The starting design is a nanobody (VHH) modelled against a DUF7684 family protein from Rhodobacterales, or possibly one domain of it. Residues are numbered sequentially along each chain, not by an antibody scheme.

Target sequence: MTKFKCLILIEREVGGDYRNEVSKTLVKAGCLYSLAWGTDCSAWDDSVDWAFLELYDFGDYPEDKFVMTTWHDEETLEETIEFAKHCTEYSDVTLDDIIVLDFAGQERGELIEQLYSAT

Starting design: QVQLVESGGGLVQAGGSLRLSCAASGSISNIRPEGWYRQAPGKQRELVATIFRHGTTYYADSVKGRFTISRDNAKNTVYLQMNSLKPEDTAVYYCRHLIQDRGYPYDYWGQGTQVTVSS

Predicted complex (target, then binder):
């Protein structure tokens, strides 16, 4: 997968070091748009920003490799999924592929897929 | 379009303090990381400090504990408070703003301000 967006859902704490390693992995794998929702989601936004800048040694980067980031701390899960479906602009390109990282306290993969697949 | 104007540089004795300011003008939206870089004669430009949208900060090891980056969103201004200055801090200091707008990055640099620390 050479370009994709990542929806990061956070309802349980993960350690800061783990968050940073996940963010580096996402950026290296081709994430061009990260959306964070849930507990401390703005820290995930910063972590993805950091990973992007660190990948290019805080210097110049190719314009088609920058990473858009948003966080959604005042929205429901459903509202955030709607944003991920319809509002994730990236240059003149549509990012069709999505990966979901779900740090939930309980299994909800089917609910997330239903919400994403709805009209 | 954004223009960045640095100020606050000058000549100071070792052990002294200076505060650099970077005022941004023009239309600004979705400010990403803001940072200070420096370049001494004959050296490559290096990162000094960065402040991210959520307020996470980073400092180069050589300045930790002596420099503080901060931001005043009402004035669209980023500051670098430099305490306990050493001759090796002598350099031209540049501010950088990375902005994301509608799927595009915009990367702005200031013109630079000279800091000279005498022994």
């Amino acid at each position: 997968m050479t370009k994709f967006k990542c929806l990061i859902l956070i309802e349980r704490e993960v350690g800061g070091d783990y968050r940073n390693e996940v963010s580096k992995t996402l950026v290296k794998a081709g994430c061009l748009y990260s959306l964070a929702w849930g507990t401390d989601c703005s820290a995930w936004d910063d972590s993805v920003d950091w990973a992007f800048l660190e990948l290019y040694d805080f210097g110049d980067y190719p314009e088609d490799k920058f990473v858009m980031t948003t966080w959604h701390d005042e929205e429901t899960l459903e509202e955030t999924i709607e944003f991920a479906k319809h509002c994730t602009e990236y240059s003149d390109v549509t990012l069709d592929d999505i990966i979901v990282l779900d740090f939930a306290g309980q299994e909800r993969g089917e609910l997330i897929e239903q919400l994403y697949s709805a009209t | 379009q954004v223009q960045l104007v640095e100020s606050g540089g000058g000549l100071v004795q070792a052990g002294g303090s200076l505060r650099l300011s970077c005022a941004a003008s023009g239309s600004i939206s979705n400010i990403r990381p803001e940072g200070w870089y420096r370049q001494a004669p004959g050296k490559q430009r290096e990162l000094v400090a960065t402040i991210f949208r959520h307020g996470t900060t980073y400092y180069a090891d050589s300045v930790k504990g002596r420099f503080t980056i901060s931001r005043d969103n009402a004035k669209n201004t980023v500051y670098l408070q430099m305490n306990s200055l050493k001759p090796e801090d002598t350099a031209v200091y540049y501010c950088r703003h990375l902005i994301q707008d509608r799927g595009y990055p915009y990367d702005y640099w200031g013109q630079g301000t000279q800091v000279t620390v005498s022994s």

The binder's CDR1 and CDR2 lie along a target helix that presents the acidic D45, D46 and D49 beside the hydrophobic W50 and L53. Framework residues Y37 and L47 meet the target's loop residue F58. CDR3 runs from that loop past target F66, M68 and T69 and out to S91. All structures and outcomes here are computed, and none has been tested by experiment. Each mutant is made from, and compared with, the best design so far, called the working design.

In the R96→Y mutant, the predicted bond with the target is far weaker than in the starting design. Binder R96, in CDR3, hydrogen-bonds to the backbone of target F58 and G59. The mutant cannot be placed reliably on the target, but a rigid tyrosine with a lone hydroxyl is probably a poor substitute for arginine's flexible, donor-rich side chain.

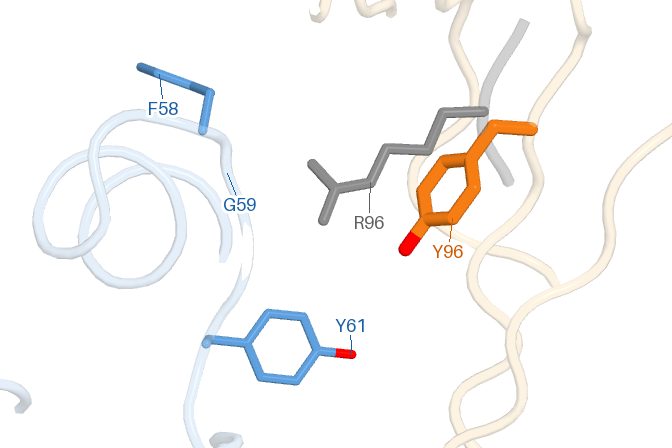
R96→Y beside target F58, G59 and Y61, with the old side chain in gray, the new one in orange and target residues in blue. Only one of the repeated predictions is pictured each time, with dashes for its possible hydrogen bonds; the text counts only contacts that most of the models share.

R96→M is predicted to destabilize the complex severely, again leaving no dependable binding geometry. Methionine keeps much of arginine's length and flexibility but has neither its charge nor its hydrogen-bond donors. This suggests that the target's loop needs the polar tip, so the binder keeps R96.

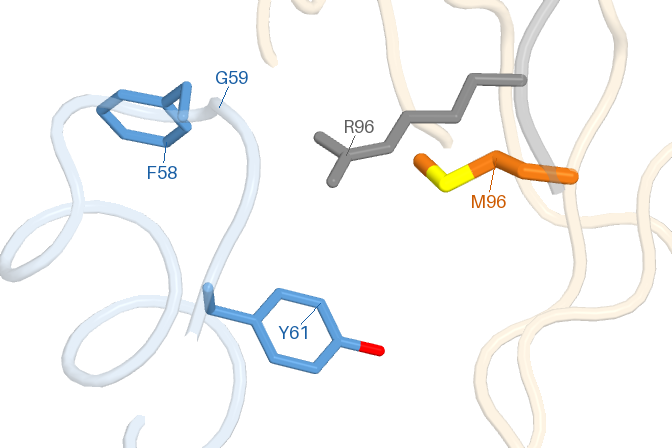
R96→M beside target F58, G59 and Y61.

Swapping in H54→N and T56→K is expected to leave the nanobody a weaker binder. Both original CDR2 residues rest against target D46 and hydrogen-bond to it, H54 through its backbone, and H54 also bonds to target S42. The mutant's position is uncertain, and the loss cannot be assigned to either substitution alone.

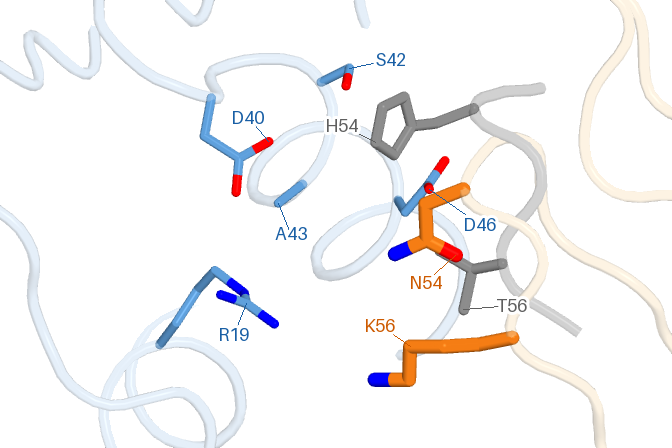
H54→N and T56→K near target R19, D40, S42, A43 and D46.

The complex of the target with the R53→K, D107→N mutant is predicted to hold less tightly than the working design's. Binder R53 forms a salt bridge with target D45 and lies against W71, while binder D107 sits near the like-charged target D60. Keeping the positive charge and removing that repulsion look harmless, yet no reliable complex emerges. Lysine may lack the flat surface arginine offers W71, though the substitutions are not separated.

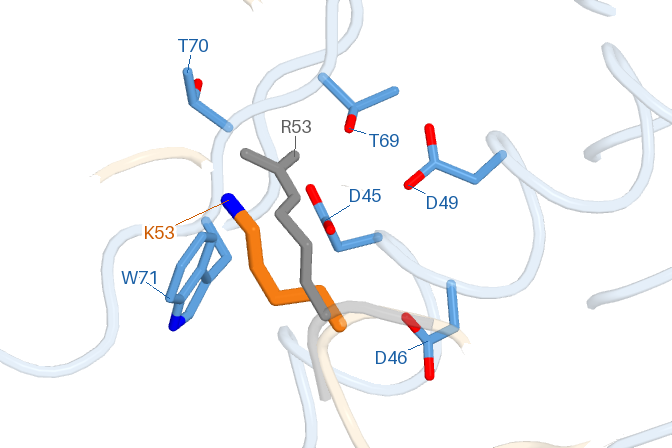
R53→K among target D45, D46, D49, T69 and W71.

The CDR3 substitutions Q100→R and P105→R greatly weaken predicted binding. Binder Q100 lies against target M68 and hydrogen-bonds to the backbone of T69, and binder P105 contacts target E63 and F66. The mutant has no trustworthy placement, so added positive charge is evidently not enough, even near acidic residues.

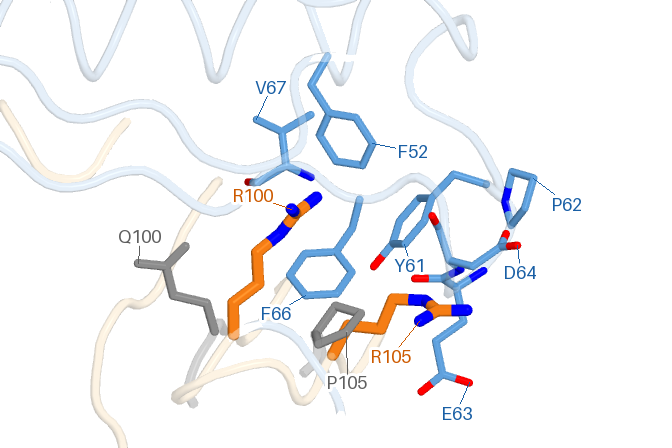
Q100→R and P105→R laid onto the working design's pose, near target F52, Y61, E63 and F66.

With Q100→L alone, the modelled bond with the target is far weaker than in the working design, and the binding geometry is unresolved. Leucine could in principle cover target M68, but its side chain cannot hydrogen-bond to the backbone of T69. Glutamine's amide is the likely missing ingredient, and the starting sequence remains the working design.

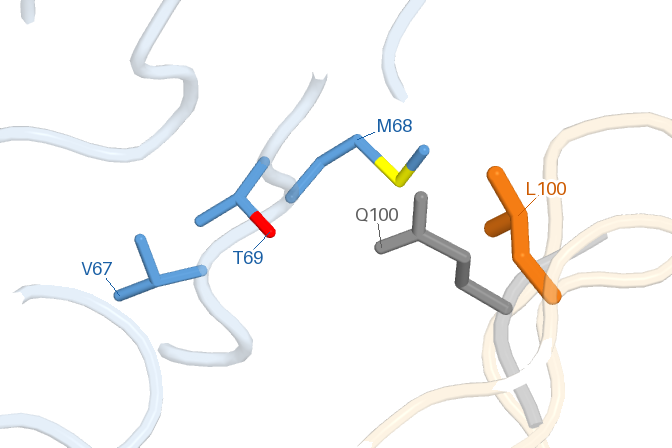
Q100→L beside target V67, M68 and T69.

Together, R53→Y and H54→Y leave the predicted stability of the complex about unchanged. Binder Y53 gives up the salt bridge to target D45 but still covers W71 and now touches S42. Binder Y54 keeps the backbone bond to target D46, trades the S42 hydrogen bond for one to D40, and reaches A43. The new contacts may offset the lost ones, but the pair is not carried forward.

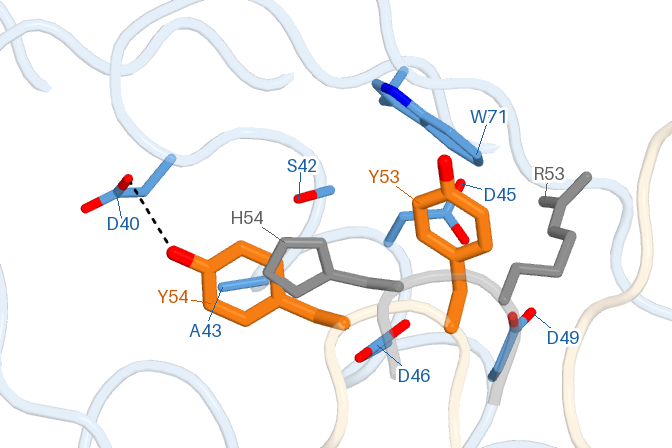
R53→Y and H54→Y among target D40, S42, D45, D46 and W71.

Swapping in P33→Y and P105→Y is expected to make the nanobody a far stronger binder. In CDR1, Y33 keeps target L53 and exchanges D49 for F58. In CDR3, Y105 retains target E63 and F66 and adds Y61 and M68. Binder H54 gains a hydrogen bond to target D45 and binder D107 one to target Y61, while binder L98 leaves Y61. Broader hydrophobic coverage plausibly explains the gain, although neither tyrosine is tested alone. This mutant becomes the working design.

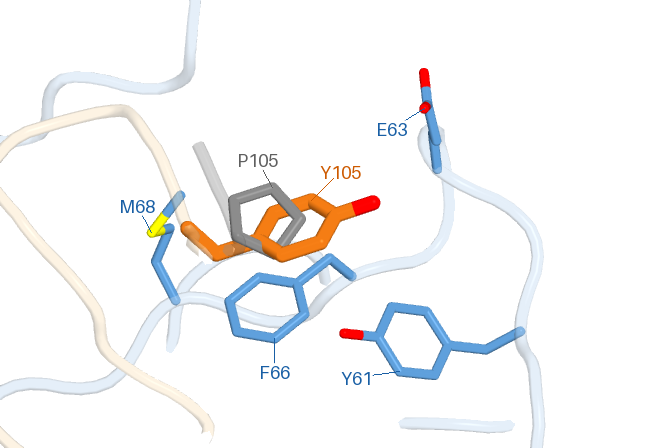
P105→Y against target Y61, E63, F66 and M68.

The complex with the Y104→T, Y105→E mutant is predicted to hold about as tightly as the working design's. Binder T104 loses target S91 and only grazes F66 and M68. Binder E105 loses target E63 and M68 but stays against Y61 and F66, and hydrogen-bonds to Y61 as binder D107 lets go of it. An aromatic ring thus seems optional at 105 in this pairing. The working design is unchanged.

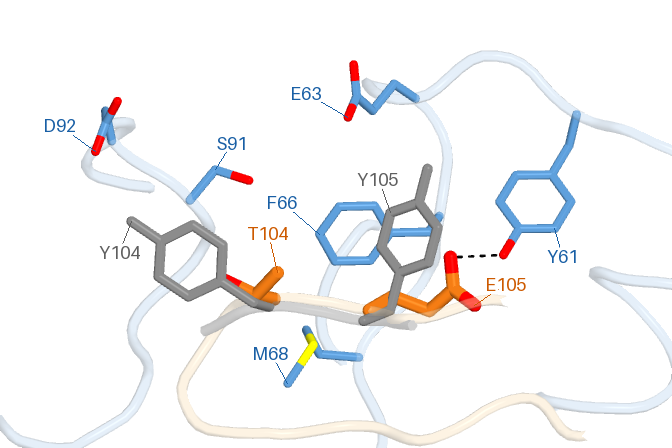
Y104→T and Y105→E near target Y61, E63, F66, M68 and S91.

Y33→M in CDR1 and T56→K in CDR2 weaken predicted binding. Binder M33 keeps target L53 but loses F58. Binder K56 reaches target W50 and hydrogen-bonds to N20, but it loses threonine's side-chain bond to D46 and brings its charge near target R19. Lysine at 56 has now appeared in both this and an earlier weakened mutant, which casts suspicion on it without isolating it.

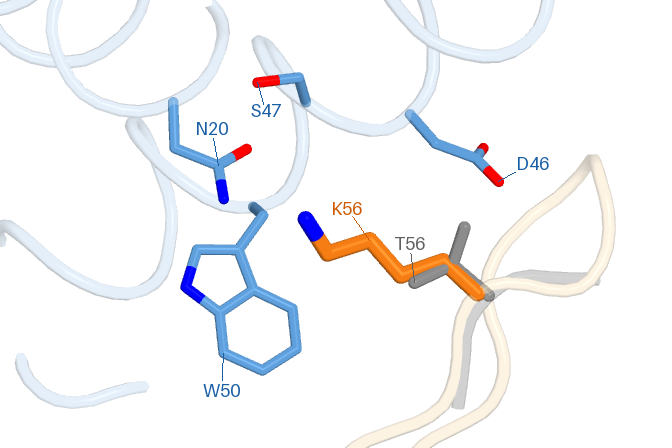
T56→K near target N20, D46, S47 and W50.

In the Y33→P, E34→M mutant, the computed bond with the target is stronger than in the working design. The restored proline returns to target D49 and L53, while position 34 makes no steady target contact before or after. Elsewhere, binder R53 gains a hydrogen bond to the backbone of target T69, binder G55 a backbone bond to target D46, and binder Y58 a contact with target F58. Removing a negative charge may help the binder settle against this acidic surface, but the substitutions share the credit. Both enter the working design, alongside Y105.

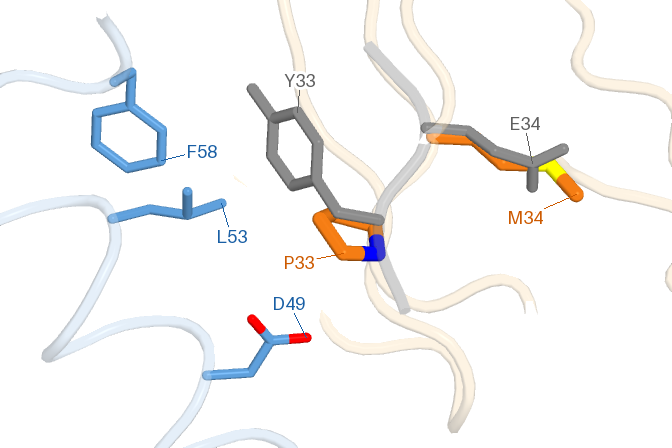
Y33→P and E34→M near target D49, L53 and F58.

Q100→F with G103→K is predicted to destabilize the complex. Binder K103 keeps the backbone bond to target S91, adds contacts with E89 and Y90, and forms a salt bridge with D92. Binder F100 still covers target M68, but its hydrogen bond to T69 is gone, as are those from binder R53. Losing the bonds to this strand may outweigh the new salt bridge, consistent with the leucine result at 100.

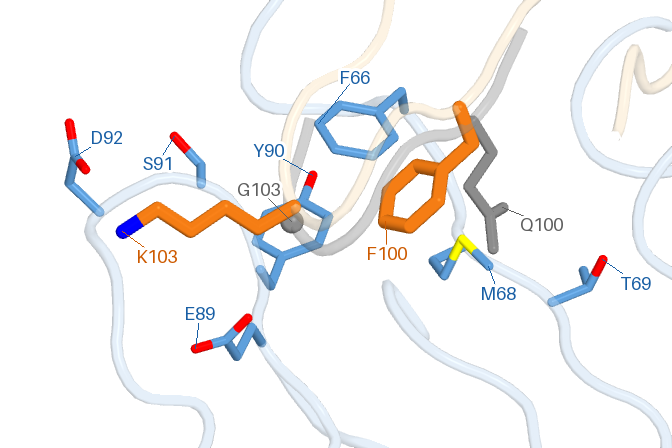
Q100→F and G103→K near target M68, T69, E89, S91 and D92.

Swapping in T57→E is expected to leave the nanobody about as good a binder as before. Either side chain at this CDR2 position only brushes target W50, and binder L98 picks up a contact with target L53. The position seems too peripheral for the charge to matter, and threonine is retained.

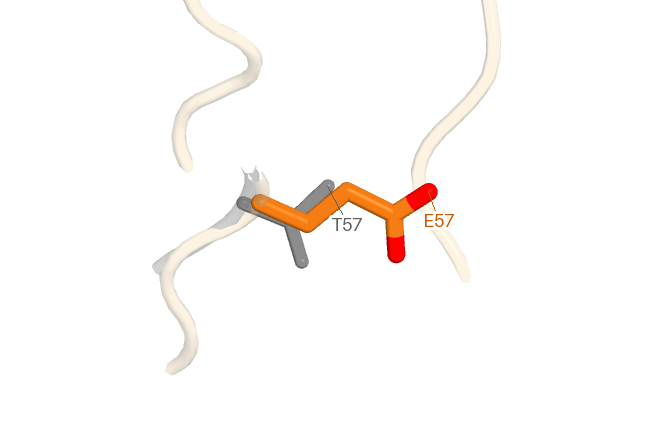
T57→E, with no target residue close enough to be drawn.

The complex with the R96→T mutant is predicted to hold far less tightly than the working design's, and its geometry cannot be established. Threonine is polar but probably too short to reach the backbone of target F58 and G59. With the tyrosine and methionine results, this points to a need for both reach and a strongly donating, charged tip.

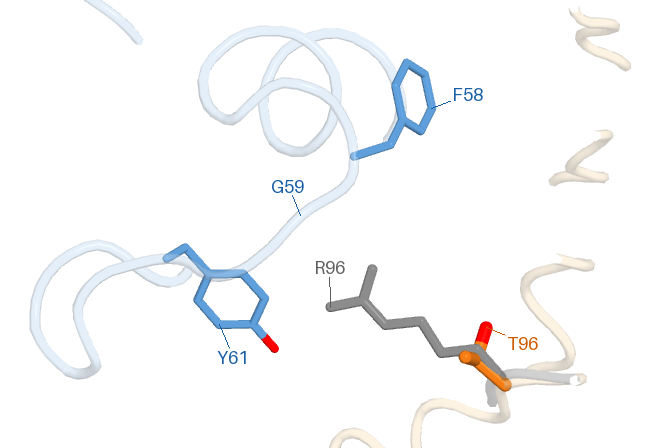
R96→T laid onto the working design's pose, beside target F58, G59 and Y61.

H54→W in CDR2 and R102→L in CDR3 leave predicted binding essentially as it is. Binder W54 reproduces histidine's contacts with target S42, D45, D46 and W71, including the hydrogen bonds, as suits another ring with an NH donor. Position 102 stays at the fringe of target E89. Binder R53 loses its bonds to target T69 without an evident net cost, so their loss need not be decisive. Neither substitution is kept.

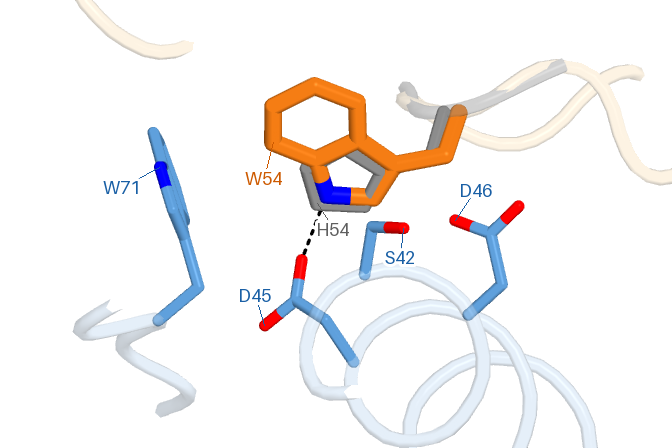
H54→W against target S42, D45, D46 and W71.

In the Y104→S, D107→Y mutant, the predicted bond with the target is far weaker than in the working design. Binder S104 no longer reaches target S91, and binder Y107 leans on target Y61 instead of hydrogen-bonding to it. Binder R96 gains a salt bridge with target D60 but loses its bond to G59, and binder Q100 slips off target M68. Since threonine at 104 was tolerated earlier, a disturbance around R96 is a plausible cause, though neither substitution is isolated.

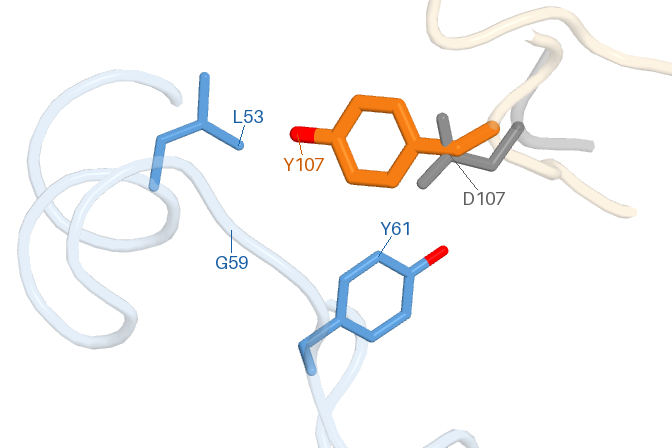
D107→Y near target L53, G59 and Y61.

H54→D is predicted to destabilize the complex sharply, and no credible placement is found. Aspartate removes the binder's ring and would put a negative charge beside target D45 and D46. Repulsion is the likely problem, given that the neutral rings of tyrosine and tryptophan were accommodated here.

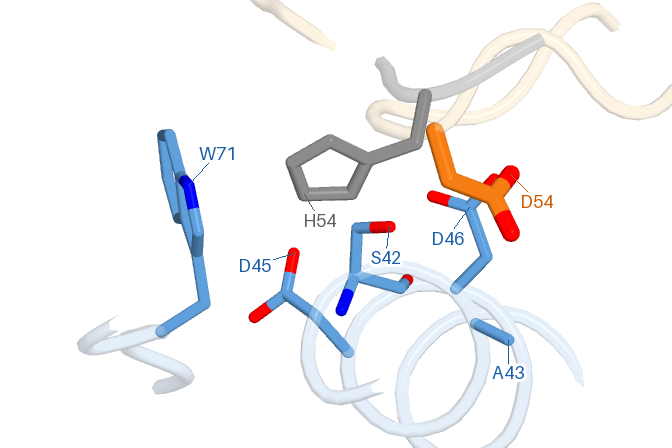
H54→D laid onto the working design's pose, near target S42, D45, D46 and W71.

Swapping in F52→D and T57→I is expected to leave the nanobody a far weaker binder. The binder's F52 spans target D46, D49, W50 and L53, whereas aspartate retains only W50 and sits near the like-charged D46. Binder R32 shifts toward target D45 and T69, and binder R53 loses T69. Binder I57 remains marginal to target W50, so the lost ring and added charge at 52 are the likelier cause.

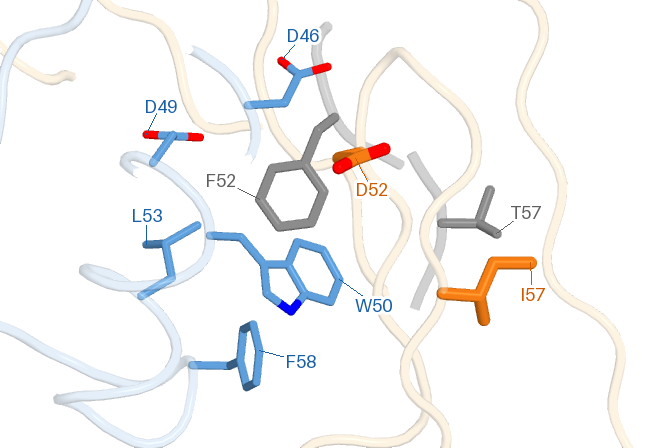
F52→D and T57→I near target D46, D49, W50, L53 and F58.

The complex with the Y105→L mutant is predicted to hold more tightly than the working design's. Binder Y105 contacts target Y61, E63 and F66, whereas leucine keeps F66 and turns to the target's F52. A compact, branched side chain probably fits better between these phenylalanines. The substitution is kept.

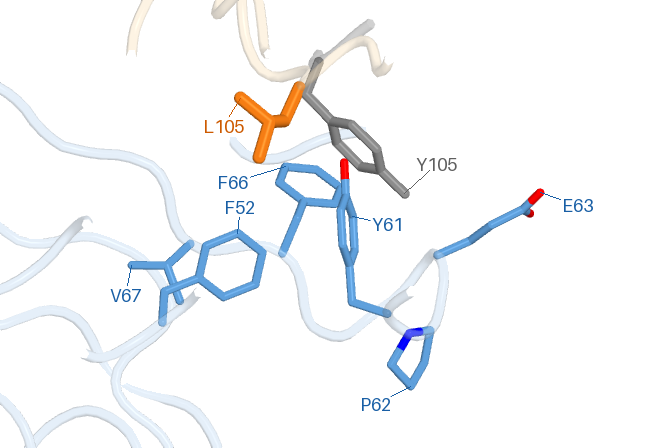
Y105→L among target F52, Y61, E63 and F66.

This mutant is the best design overall. It differs from the start only by E34→M and P105→L, its interface is modelled with confidence, and its predicted binding is far stronger.

Final design: QVQLVESGGGLVQAGGSLRLSCAASGSISNIRPMGWYRQAPGKQRELVATIFRHGTTYYADSVKGRFTISRDNAKNTVYLQMNSLKPEDTAVYYCRHLIQDRGYLYDYWGQGTQVTVSS

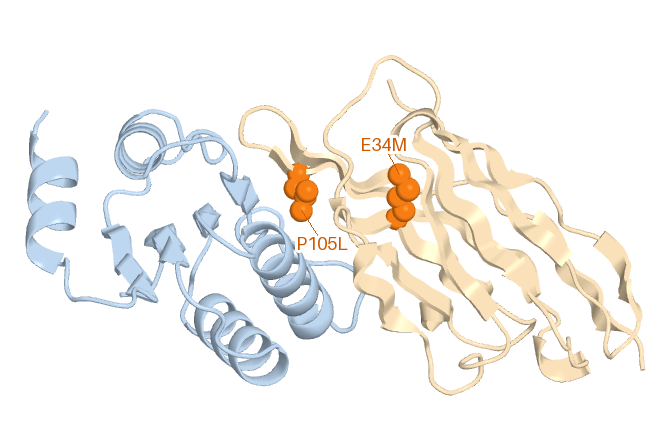
The final complex, with the target in pale blue, the binder in pale orange and the side chains that differ from the start as orange spheres.

Against this target, the predictions favor a binder that hydrogen-bonds to exposed backbone and covers the hydrophobic patches nearby. The clearest needs are arginine at binder 96, for the backbone of target F58 and G59, and glutamine at binder 100, for that of T69. Along the target's acidic helix they favor binder F52 over W50 and L53, a ring at binder 54, and probably T56 bonded to D46. Binder R32 forms a salt bridge with target D49 but was never varied, and binder R53 can give way to tyrosine, at least alongside Y54. Leucine at binder 105 suits target F52 and F66, and M34 is favored together with P33, while 57 and 102 appear permissive. The changes to avoid are aspartate at binder 54 and probably 52, loss of the donors at 96 or 100, and, less certainly, lysine at 56 or tyrosine at 107. An acidic target does not make added positive charge a dependable gain.